Designing a minibinder against the RNA methyltransferase RumA

The target is 23S rRNA (uracil-5-)-methyltransferase RumA from Bacillota, possibly just one domain of it: MKKVEELKEKPDIIILDPPRDGIHPKAIHKIIDFNPEQFIYVSCKPTSLARDLPIFVERGYKVEKVKCVDMFPMTPHVECVTLMSRVEK

The starting binder has 90 residues: MSKEEKLELIKKKARIIADFLKENLGITRVKVKDEYGEKSYSLDEFLIYFYLSKGIPPTILAFKKENNFPYIILVYKGVEEFIKILEKLQ

Predicted complex (target, then binder):
């Protein structure tokens, strides 16, 4: 896979798989400015998810589905995958 | 964590994401276009490859739909570098 190139087109779907601390609010707002139809937010930390998702909701996205999976039995590792869709269409 | 355990975690993560997109958006394959043509991949194969290369989380993937078929327009390893690219487009 080539290193990241310049984004030449506006995306319809963005998958975000941020670090455990989530995404800086300024970054979230800039990402939302591209106005994709959908976001897929992948999180390994529920507290980061709880902090970041309201920003998307404030900016016109609706949480459609959340799926959380225990990655390893007997460990606290959980992955949550969230679908958010633009309300306006 | 052993090499084998890390690989299994990556495969499981990729499968969770791929199943989620299939179940909720009907997406099972993605297309990659470059200067030499285009290739189609199953989403889980693509995600496994992506997470194994370079090894720098977090990851941003951006798709554009063309005739209801998603193709990759951005693969990114850091939110900060992604923001720089977005700023150039604005």
């Amino acid at each position: 896979m080539k290193k990241v190139e310049e984004l030449k087109e506006k995306p319809d779907i963005i998958i975000l798989d941020p670090p455990r601390d989530g995404i800086h609010p300024k970054a979230i707002h800039k990402i939302i400015d591209f106005n994709p139809e959908q976001f897929i937010y992948v999180s390994c930390k529920p507290t980061s998810l709880a902090r970041d998702l309201p920003i998307f909701v404030e900016r016109g996205y609706k949480v459609e589905k959340v799926k959380c999976v225990d990655m390893f039995p007997m460990t606290p590792h959980v992955e949550c995958v969230t679908l958010m869709s633009r309300v306006e269409k | 964590m052993s090499k084998e355990e890390k690989l299994e975690l990556i495969k499981k993560k990729a499968r969770i994401i791929a199943d989620f997109l299939k179940e909720n958006l009907g997406i099972t394959r993605v297309k990659v276009k470059d200067e030499y043509g285009e290739k189609s991949y199953s989403l889980d194969e693509f995600l496994i490859y992506f997470y194994l290369s370079k090894g720098i989380p977090p990851t941003i993937l951006a798709f554009k739909k063309e005739n209801n078929f998603p193709y990759i327009i951005l693969v990114y390893k850091g939110v900060e570098e992604f923001i720089k690219i977005l700023e150039k487009l604005q």

The binder's first helix lies across target strands bearing Ile40, Val42, Val81 and Leu83. Its third strand pairs with the target backbone between Asp12 and Asp17, and its third helix meets a target helix around Ile31.

All structures and outcomes here are computed, and none is measured. Each candidate makes swaps in the template, the best binder up to that point.

Are Leu25 to Tyr, Phe63 to Tyr and Val75 to Gly likely to make the binder stickier? No, it is predicted to be far less sticky. Binder Tyr25 gains a hydrogen bond to target Gln38, but Tyr63 gives up backbone pairing with target Asp12 and Ile13 for contacts from Glu9 to Pro11. The disturbed pairing may outweigh the new bond.

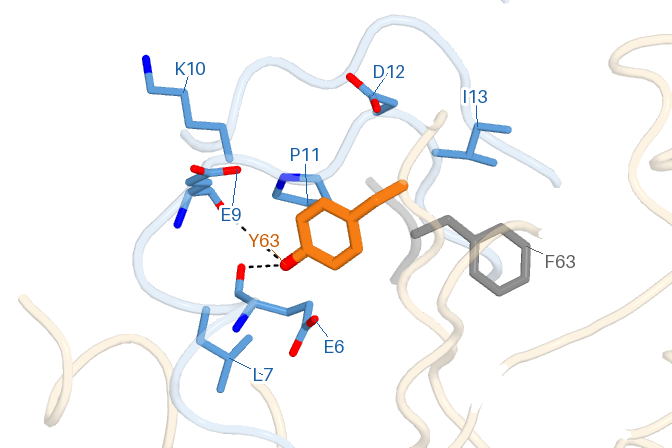
Phe63 to Tyr, with the old side chain gray, the new one orange, and target residues including Glu9, Asp12 and Ile13 blue. Each close-up shows one of several predicted models, with close polar atoms joined by dashes; a bond that most other predictions lack is treated as absent in the text.

Do Lys13 to Phe, Ile17 to Thr and Val75 to Ile impair binding? Yes, predicted binding is severely impaired. Binder Lys13 forms salt bridges with target Asp17 and Glu79; phenylalanine reaches target Val42 and Met71 but cannot complement those acids. The smaller, polar Thr17 also loses hold of target Val42, so both charge pairing and packing may suffer.

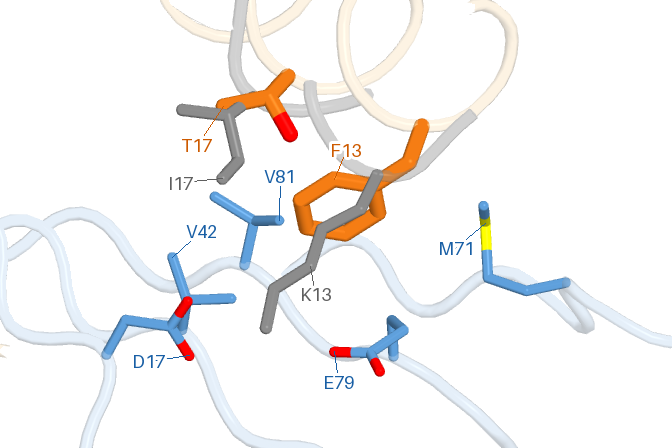
Lys13 to Phe and Ile17 to Thr, with target Asp17, Val42 and Glu79.

Do Lys13 to Glu, Ile17 to Phe and Ile60 to Thr reduce affinity? Yes, computed affinity falls sharply. Binder Phe17 finds broader hydrophobic contact, but Glu13 puts a negative charge beside target Glu79, and Thr60 only grazes target Leu16, where isoleucine sits snugly. Repulsion in place of salt bridges is a plausible contributor.

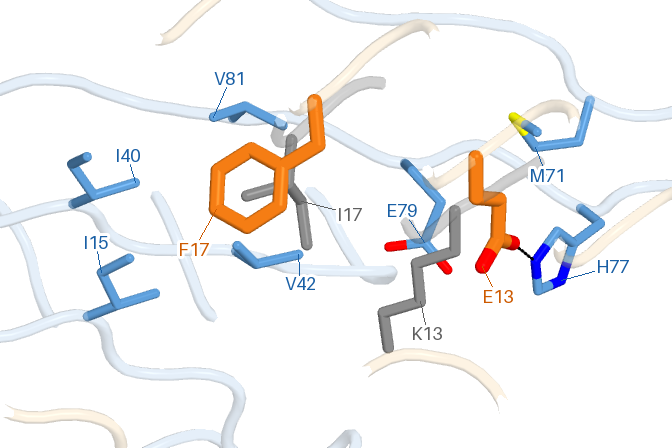
Lys13 to Glu and Ile17 to Phe, with target Ile40, Val42 and Glu79.

Would Lys13 to Arg, Phe20 to Ile and Leu21 to Tyr make the binder stickier? No, it is expected to be less sticky. Arginine preserves the salt bridges, and tyrosine adds contact with target Ile13. The likelier cost is at binder position 20, where the ring spans target Ile40, Lys65, Lys67 and Val81 through Leu83, while isoleucine reaches only Val81 and Leu83.

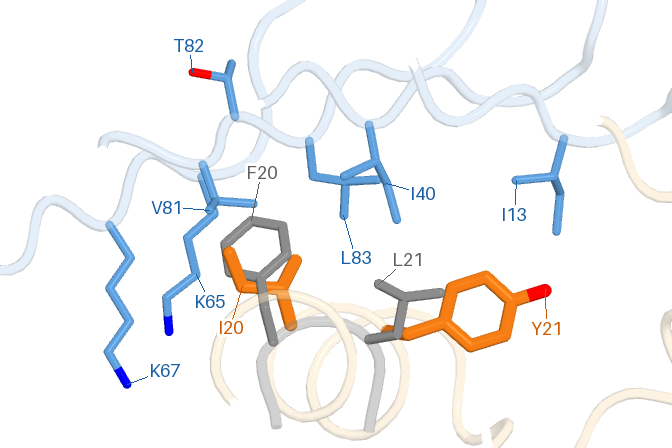
Phe20 to Ile and Leu21 to Tyr, with target Ile13, Ile40, Val81 and Leu83.

Is binding impaired by Ile27 to Glu, Phe63 to Tyr and Leu89 to Lys? Yes, modelled binding weakens. The binder settles differently, with Tyr63 disengaged from the target strand. Its Lys89 trades hydrophobic contact with target Leu7 for a hydrogen bond to the backbone of target Glu5, apparently too little compensation.

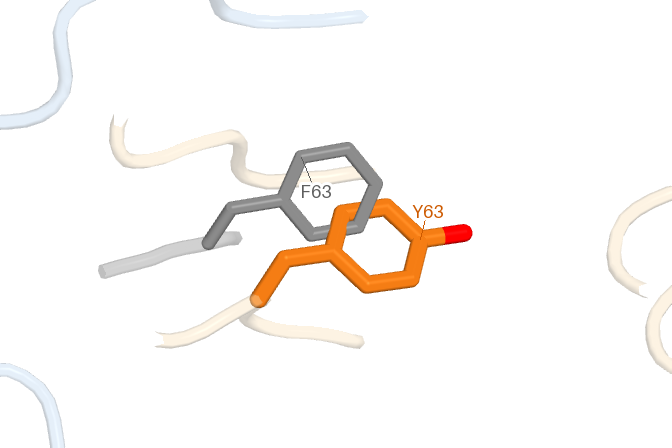
Phe63 to Tyr, with the old binder overlaid on the new pose and no target residue near enough to draw.

Do Ala62 to Met and Val75 to Asp lower affinity? No, predicted affinity seems steady. Methionine extends beyond target Pro11 to Ile14 and Phe34, while aspartate finds no lasting partner. The binder also moves and loses contacts with target Leu7 and Ala27, so gains and losses may cancel. The template stays unchanged.

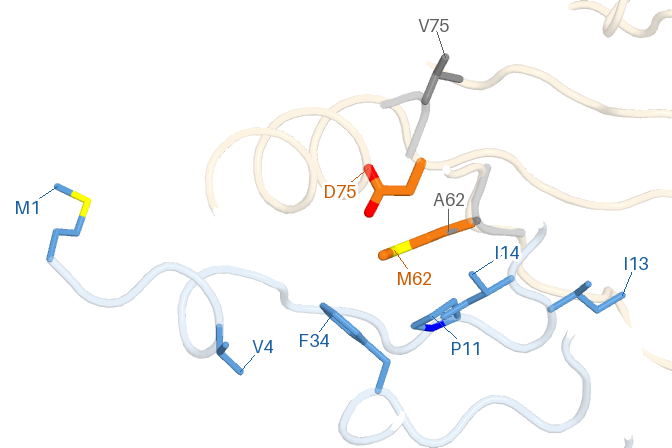
Ala62 to Met and Val75 to Asp, with target Val4, Pro11, Ile14 and Phe34.

Are Lys12 to Leu and Phe20 to Gln likely to add stickiness? No, the prediction is a less sticky binder. Leucine still touches target Met71 but cannot reproduce lysine's hydrogen bonds to the backbone there. Glutamine bonds to the backbone of target Val81 yet leaves most of the ring's patch uncovered. Either loss could matter.

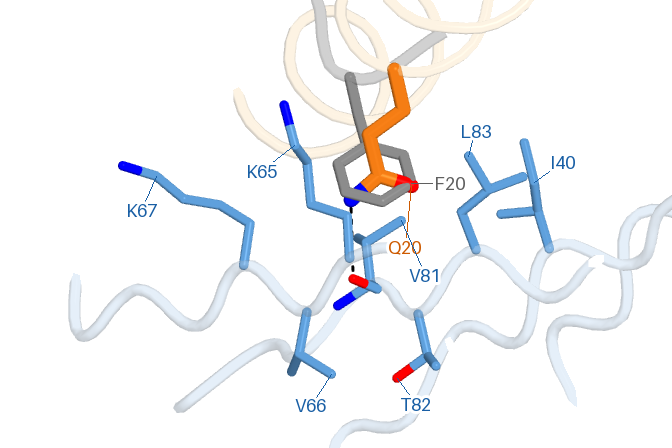
Phe20 to Gln, with target Ile40, Lys65, Val81 and Leu83.

Do Phe20 to Trp and Ala62 to Arg impair binding? Yes, computed binding is much weaker. Tryptophan covers most of the same patch, but arginine loses alanine's contact with target Pro11. The binder repositions, breaking the salt bridge from its Glu23 to target Lys67. Extra bulk at either position may be responsible.

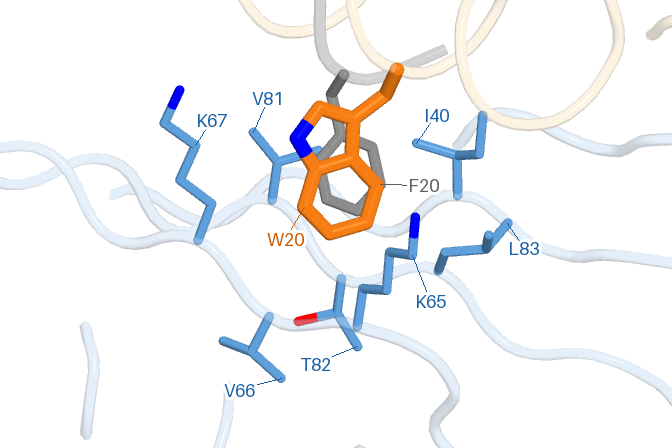
Phe20 to Trp, with target Lys65, Val66, Lys67 and Val81.

Does affinity drop with Ile60 to Trp, Phe63 to Arg and Val75 to Ile? No, modelled affinity is about level, and the template stands. Binder Trp60 and Arg63 lie clear of the target, and the third strand loses its pairing. In a rearranged complex, Ile75 on the binder's fourth strand pairs with target Ile15 and Asp17 instead, which may offset the loss.

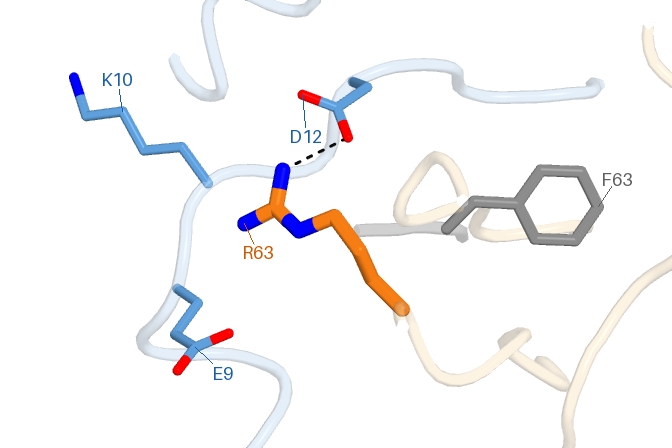
Phe63 to Arg, with target Glu9, Lys10 and Asp12 and the old binder overlaid on the new pose.

Should Tyr49 to Lys, Leu61 to Glu and Leu74 to Phe make the binder stickier? No, predicted stickiness is essentially unchanged, and the swaps are set aside. Charged Glu61 abandons target Ile15, but the binder resettles and its Phe74 meets that residue. One hydrophobic side chain appears to stand in for another.

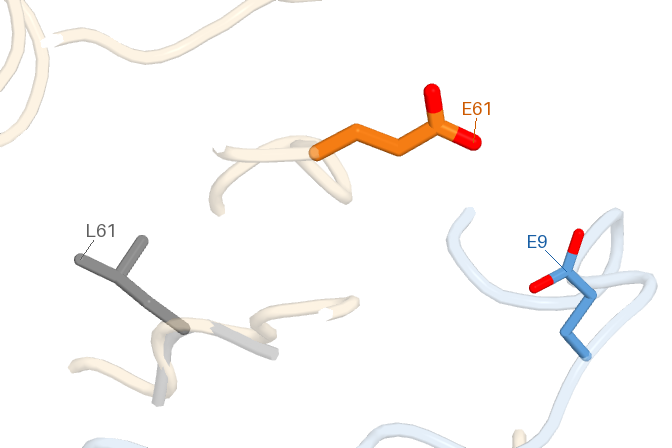
Leu61 to Glu, with target Glu9 and the old binder overlaid on the new pose.

Do Leu61 to Phe, Lys65 to Arg and Val79 to Ile impair binding? No, predicted binding improves, and this candidate becomes the template. Binder Phe61 retains pairing and side-chain contact with target Ile15, and Arg65 retains the salt bridge to target Glu37. Binder Ile79 rests against target Ile23, which valine only brushes. Larger side chains of similar chemistry may fill the interface better, though no swap can be credited alone.

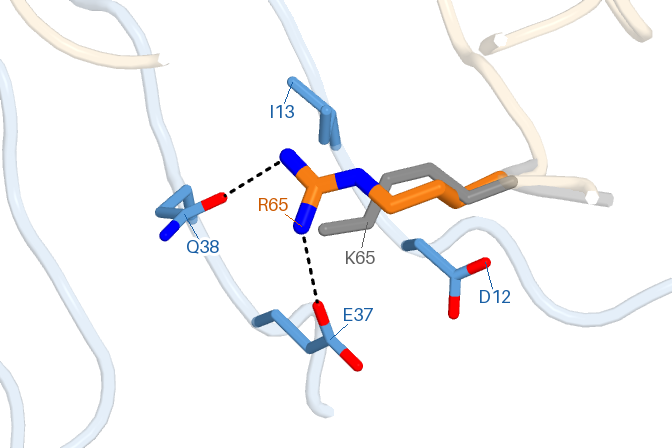
Lys65 to Arg, with target Asp12, Ile13, Glu37 and Gln38.

Do Leu25 to Tyr and Phe63 to Tyr reduce this template's affinity? Yes, computed affinity drops steeply. Binder Tyr25 hydrogen-bonds to target Gln38 but leaves target Leu83. Binder Tyr63 keeps its backbone pairing this time, yet loses target Ile15. Broken pairing therefore cannot be the whole explanation for this pair of swaps; the added hydroxyls may suit these hydrophobic surroundings poorly.

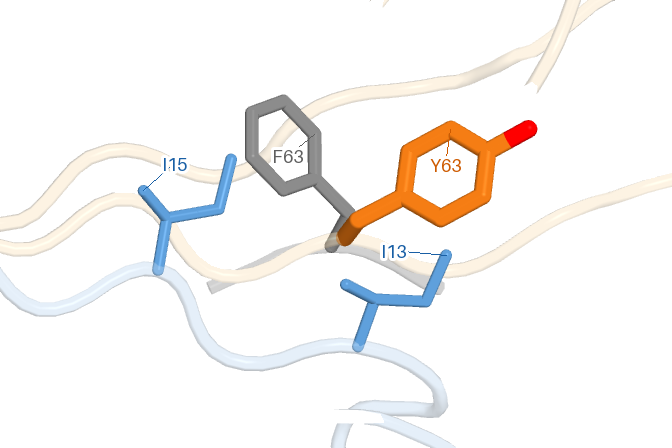
Phe63 to Tyr, with target Ile13 and Ile15.

Are Glu4 to Lys, Pro58 to Gly and Phe69 to Ile likely to make the binder stickier? No, it is expected to stick about equally, so the template is kept. Binder positions 4 and 69 make no lasting target contact before or after. Glycine adds a backbone hydrogen bond with target Asp17, without evident net benefit.

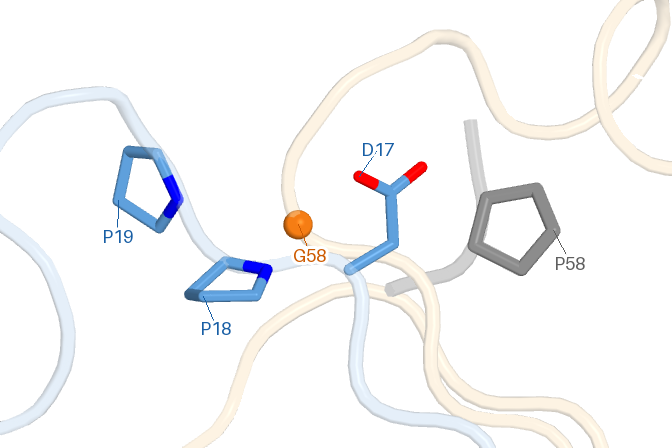
Pro58 to Gly, with target Asp17, Pro18 and Pro19 and the old binder overlaid on the new pose.

Do Lys13 to Ser and Phe63 to Gly harm binding? Yes, modelled binding is impaired. Serine hydrogen-bonds to target Glu79 but forfeits the salt bridge to target Asp17. Glycine preserves backbone pairing but has no side chain to cover target Ile13 and Ile15. Hydrogen bonds alone seem insufficient here.

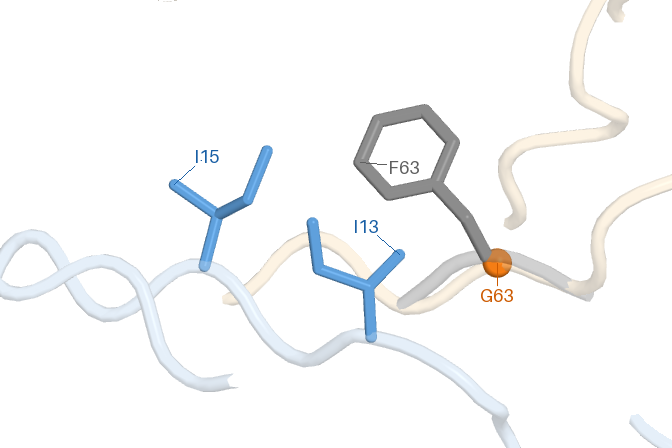
Phe63 to Gly, with target Ile13 and Ile15.

Is affinity reduced by Leu25 to Phe, Phe50 to Tyr and Lys64 to Arg? Yes, predicted affinity decreases. Binder Phe25 adds contact with target Ile13, but Tyr50 lets go of target Met1, and Arg64 lacks lysine's salt bridge to target Asp12. The bridge from binder Arg65 to target Glu37 also disappears, suggesting that a charge's placement matters alongside its sign.

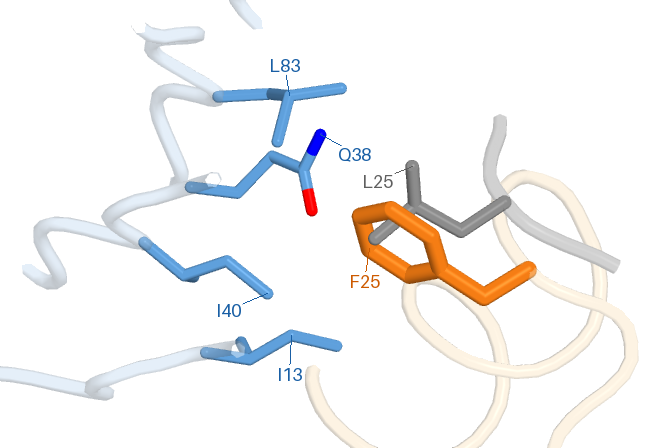
Leu25 to Phe, with target Ile13, Gln38, Ile40 and Leu83.

Would Ile17 to Val, Ala62 to Trp and Leu74 to Asn give a stickier binder? No, it is computed to be less sticky. Valine keeps contact with target Val42, while asparagine loses target Leu7. Binder Trp62 pairs with target Asp12 and Ile13, normally the partners of binder Phe63. This hints at a slipped strand, which could explain why binder Lys64 and Arg65 lose their salt bridges.

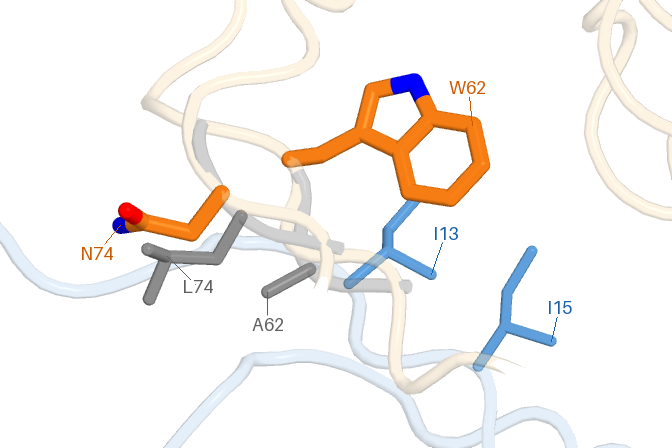
Ala62 to Trp and Leu74 to Asn, with target Ile13 and Ile15 and the old binder overlaid on the new pose.

Do Leu25 to Ile and Arg65 to Asp impair binding? Yes, predicted binding suffers. Isoleucine exchanges target Gln38 for Ile13. Aspartate loses arginine's contacts, plausibly repelled by target Asp12 and Glu37, and the binder slides so that its Ile60 replaces Phe61 in pairing with target Ile15.

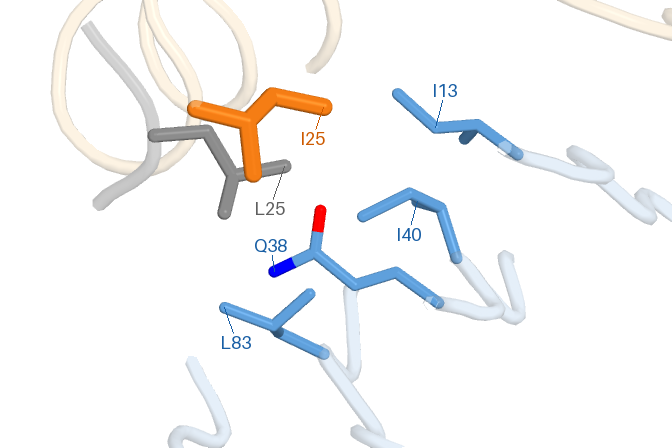
Leu25 to Ile, with target Ile13, Gln38, Ile40 and Leu83.

Do Glu23 to Pro, Phe61 to Trp and Arg65 to Lys reduce affinity? Yes, modelled affinity seems to decrease. Tryptophan holds on to target Ile15, and lysine keeps the bridge to target Glu37 while losing target Ile13. Proline is the likelier culprit, since it removes the salt bridge to target Lys67 and tends to disrupt helices.

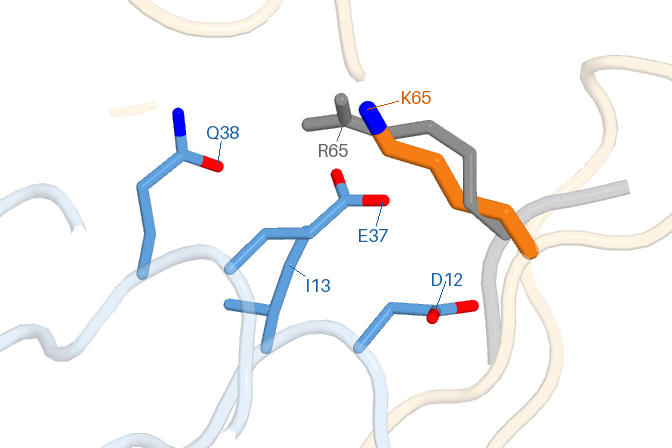
Arg65 to Lys, with target Asp12, Ile13, Glu37 and Gln38.

Are Thr59 to Ala and Pro70 to Leu likely to make the binder stickier? Yes, it is predicted to be stickier and becomes the template. Alanine keeps the backbone bond with target Asp17, and binder Pro57 and Pro58 gain contacts with target Asp17 and Pro18. Leucine only skims target Ile13, though it may suit the binder's fourth strand better than proline. Other contacts are lost, so the interface alone does not clearly explain the gain.

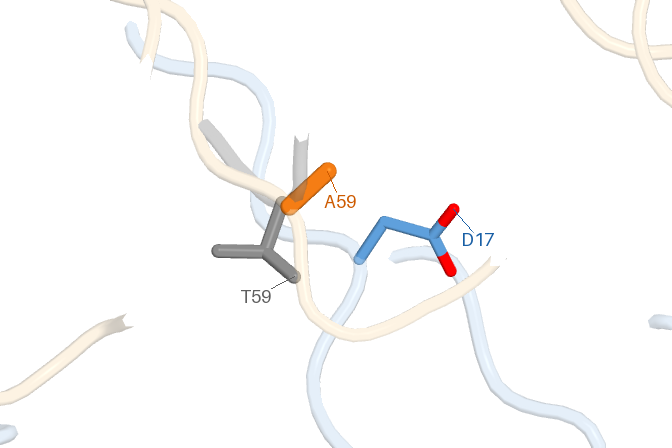
Thr59 to Ala, with target Asp17.

The best design overall carries Thr59 to Ala, Leu61 to Phe, Lys65 to Arg, Pro70 to Leu and Val79 to Ile. It has a confidently modelled interface and is predicted to bind better than the start: MSKEEKLELIKKKARIIADFLKENLGITRVKVKDEYGEKSYSLDEFLIYFYLSKGIPPAIFAFKRENNFLYIILVYKGIEEFIKILEKLQ

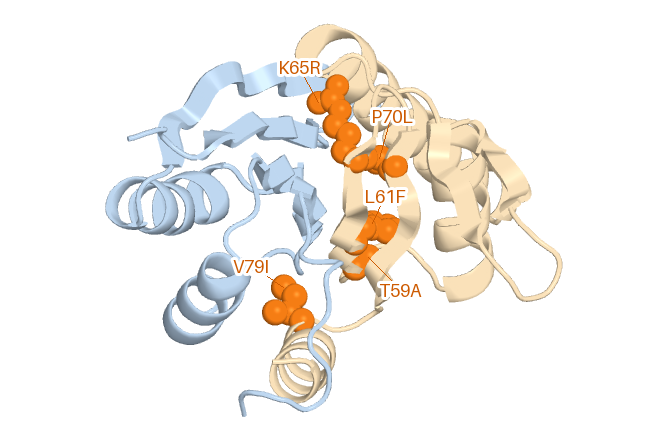
The final complex, with the target pale blue, the binder pale orange and the changed side chains as orange spheres.

What does this target want from a binder? On the binder's first helix, the predictions favor lysine at 13 beside target Asp17 and Glu79, phenylalanine at 20 over the patch around target Val81, and leucine at 25 against target Leu83. Binder Lys12 and Glu23 supply flanking polar contacts.

Along the binder's third strand, they favor backbone pairing through positions 59, 61 and 63, with alanine at 59, phenylalanines at 61 and 63 over target Ile15, and Lys64 and Arg65 near the target's acids. On the binder's third helix, hydrophobic Ile79, Ile83 and Leu86 cover target Ile23, Ile31 and Phe34.

Because every candidate combines swaps, advice on single positions remains an inference. The predictions lean toward modest changes that preserve strand alignment, and away from acids at binder positions 13 or 65, replacements for Phe20, tyrosines at 25 and 63, and proline at 23.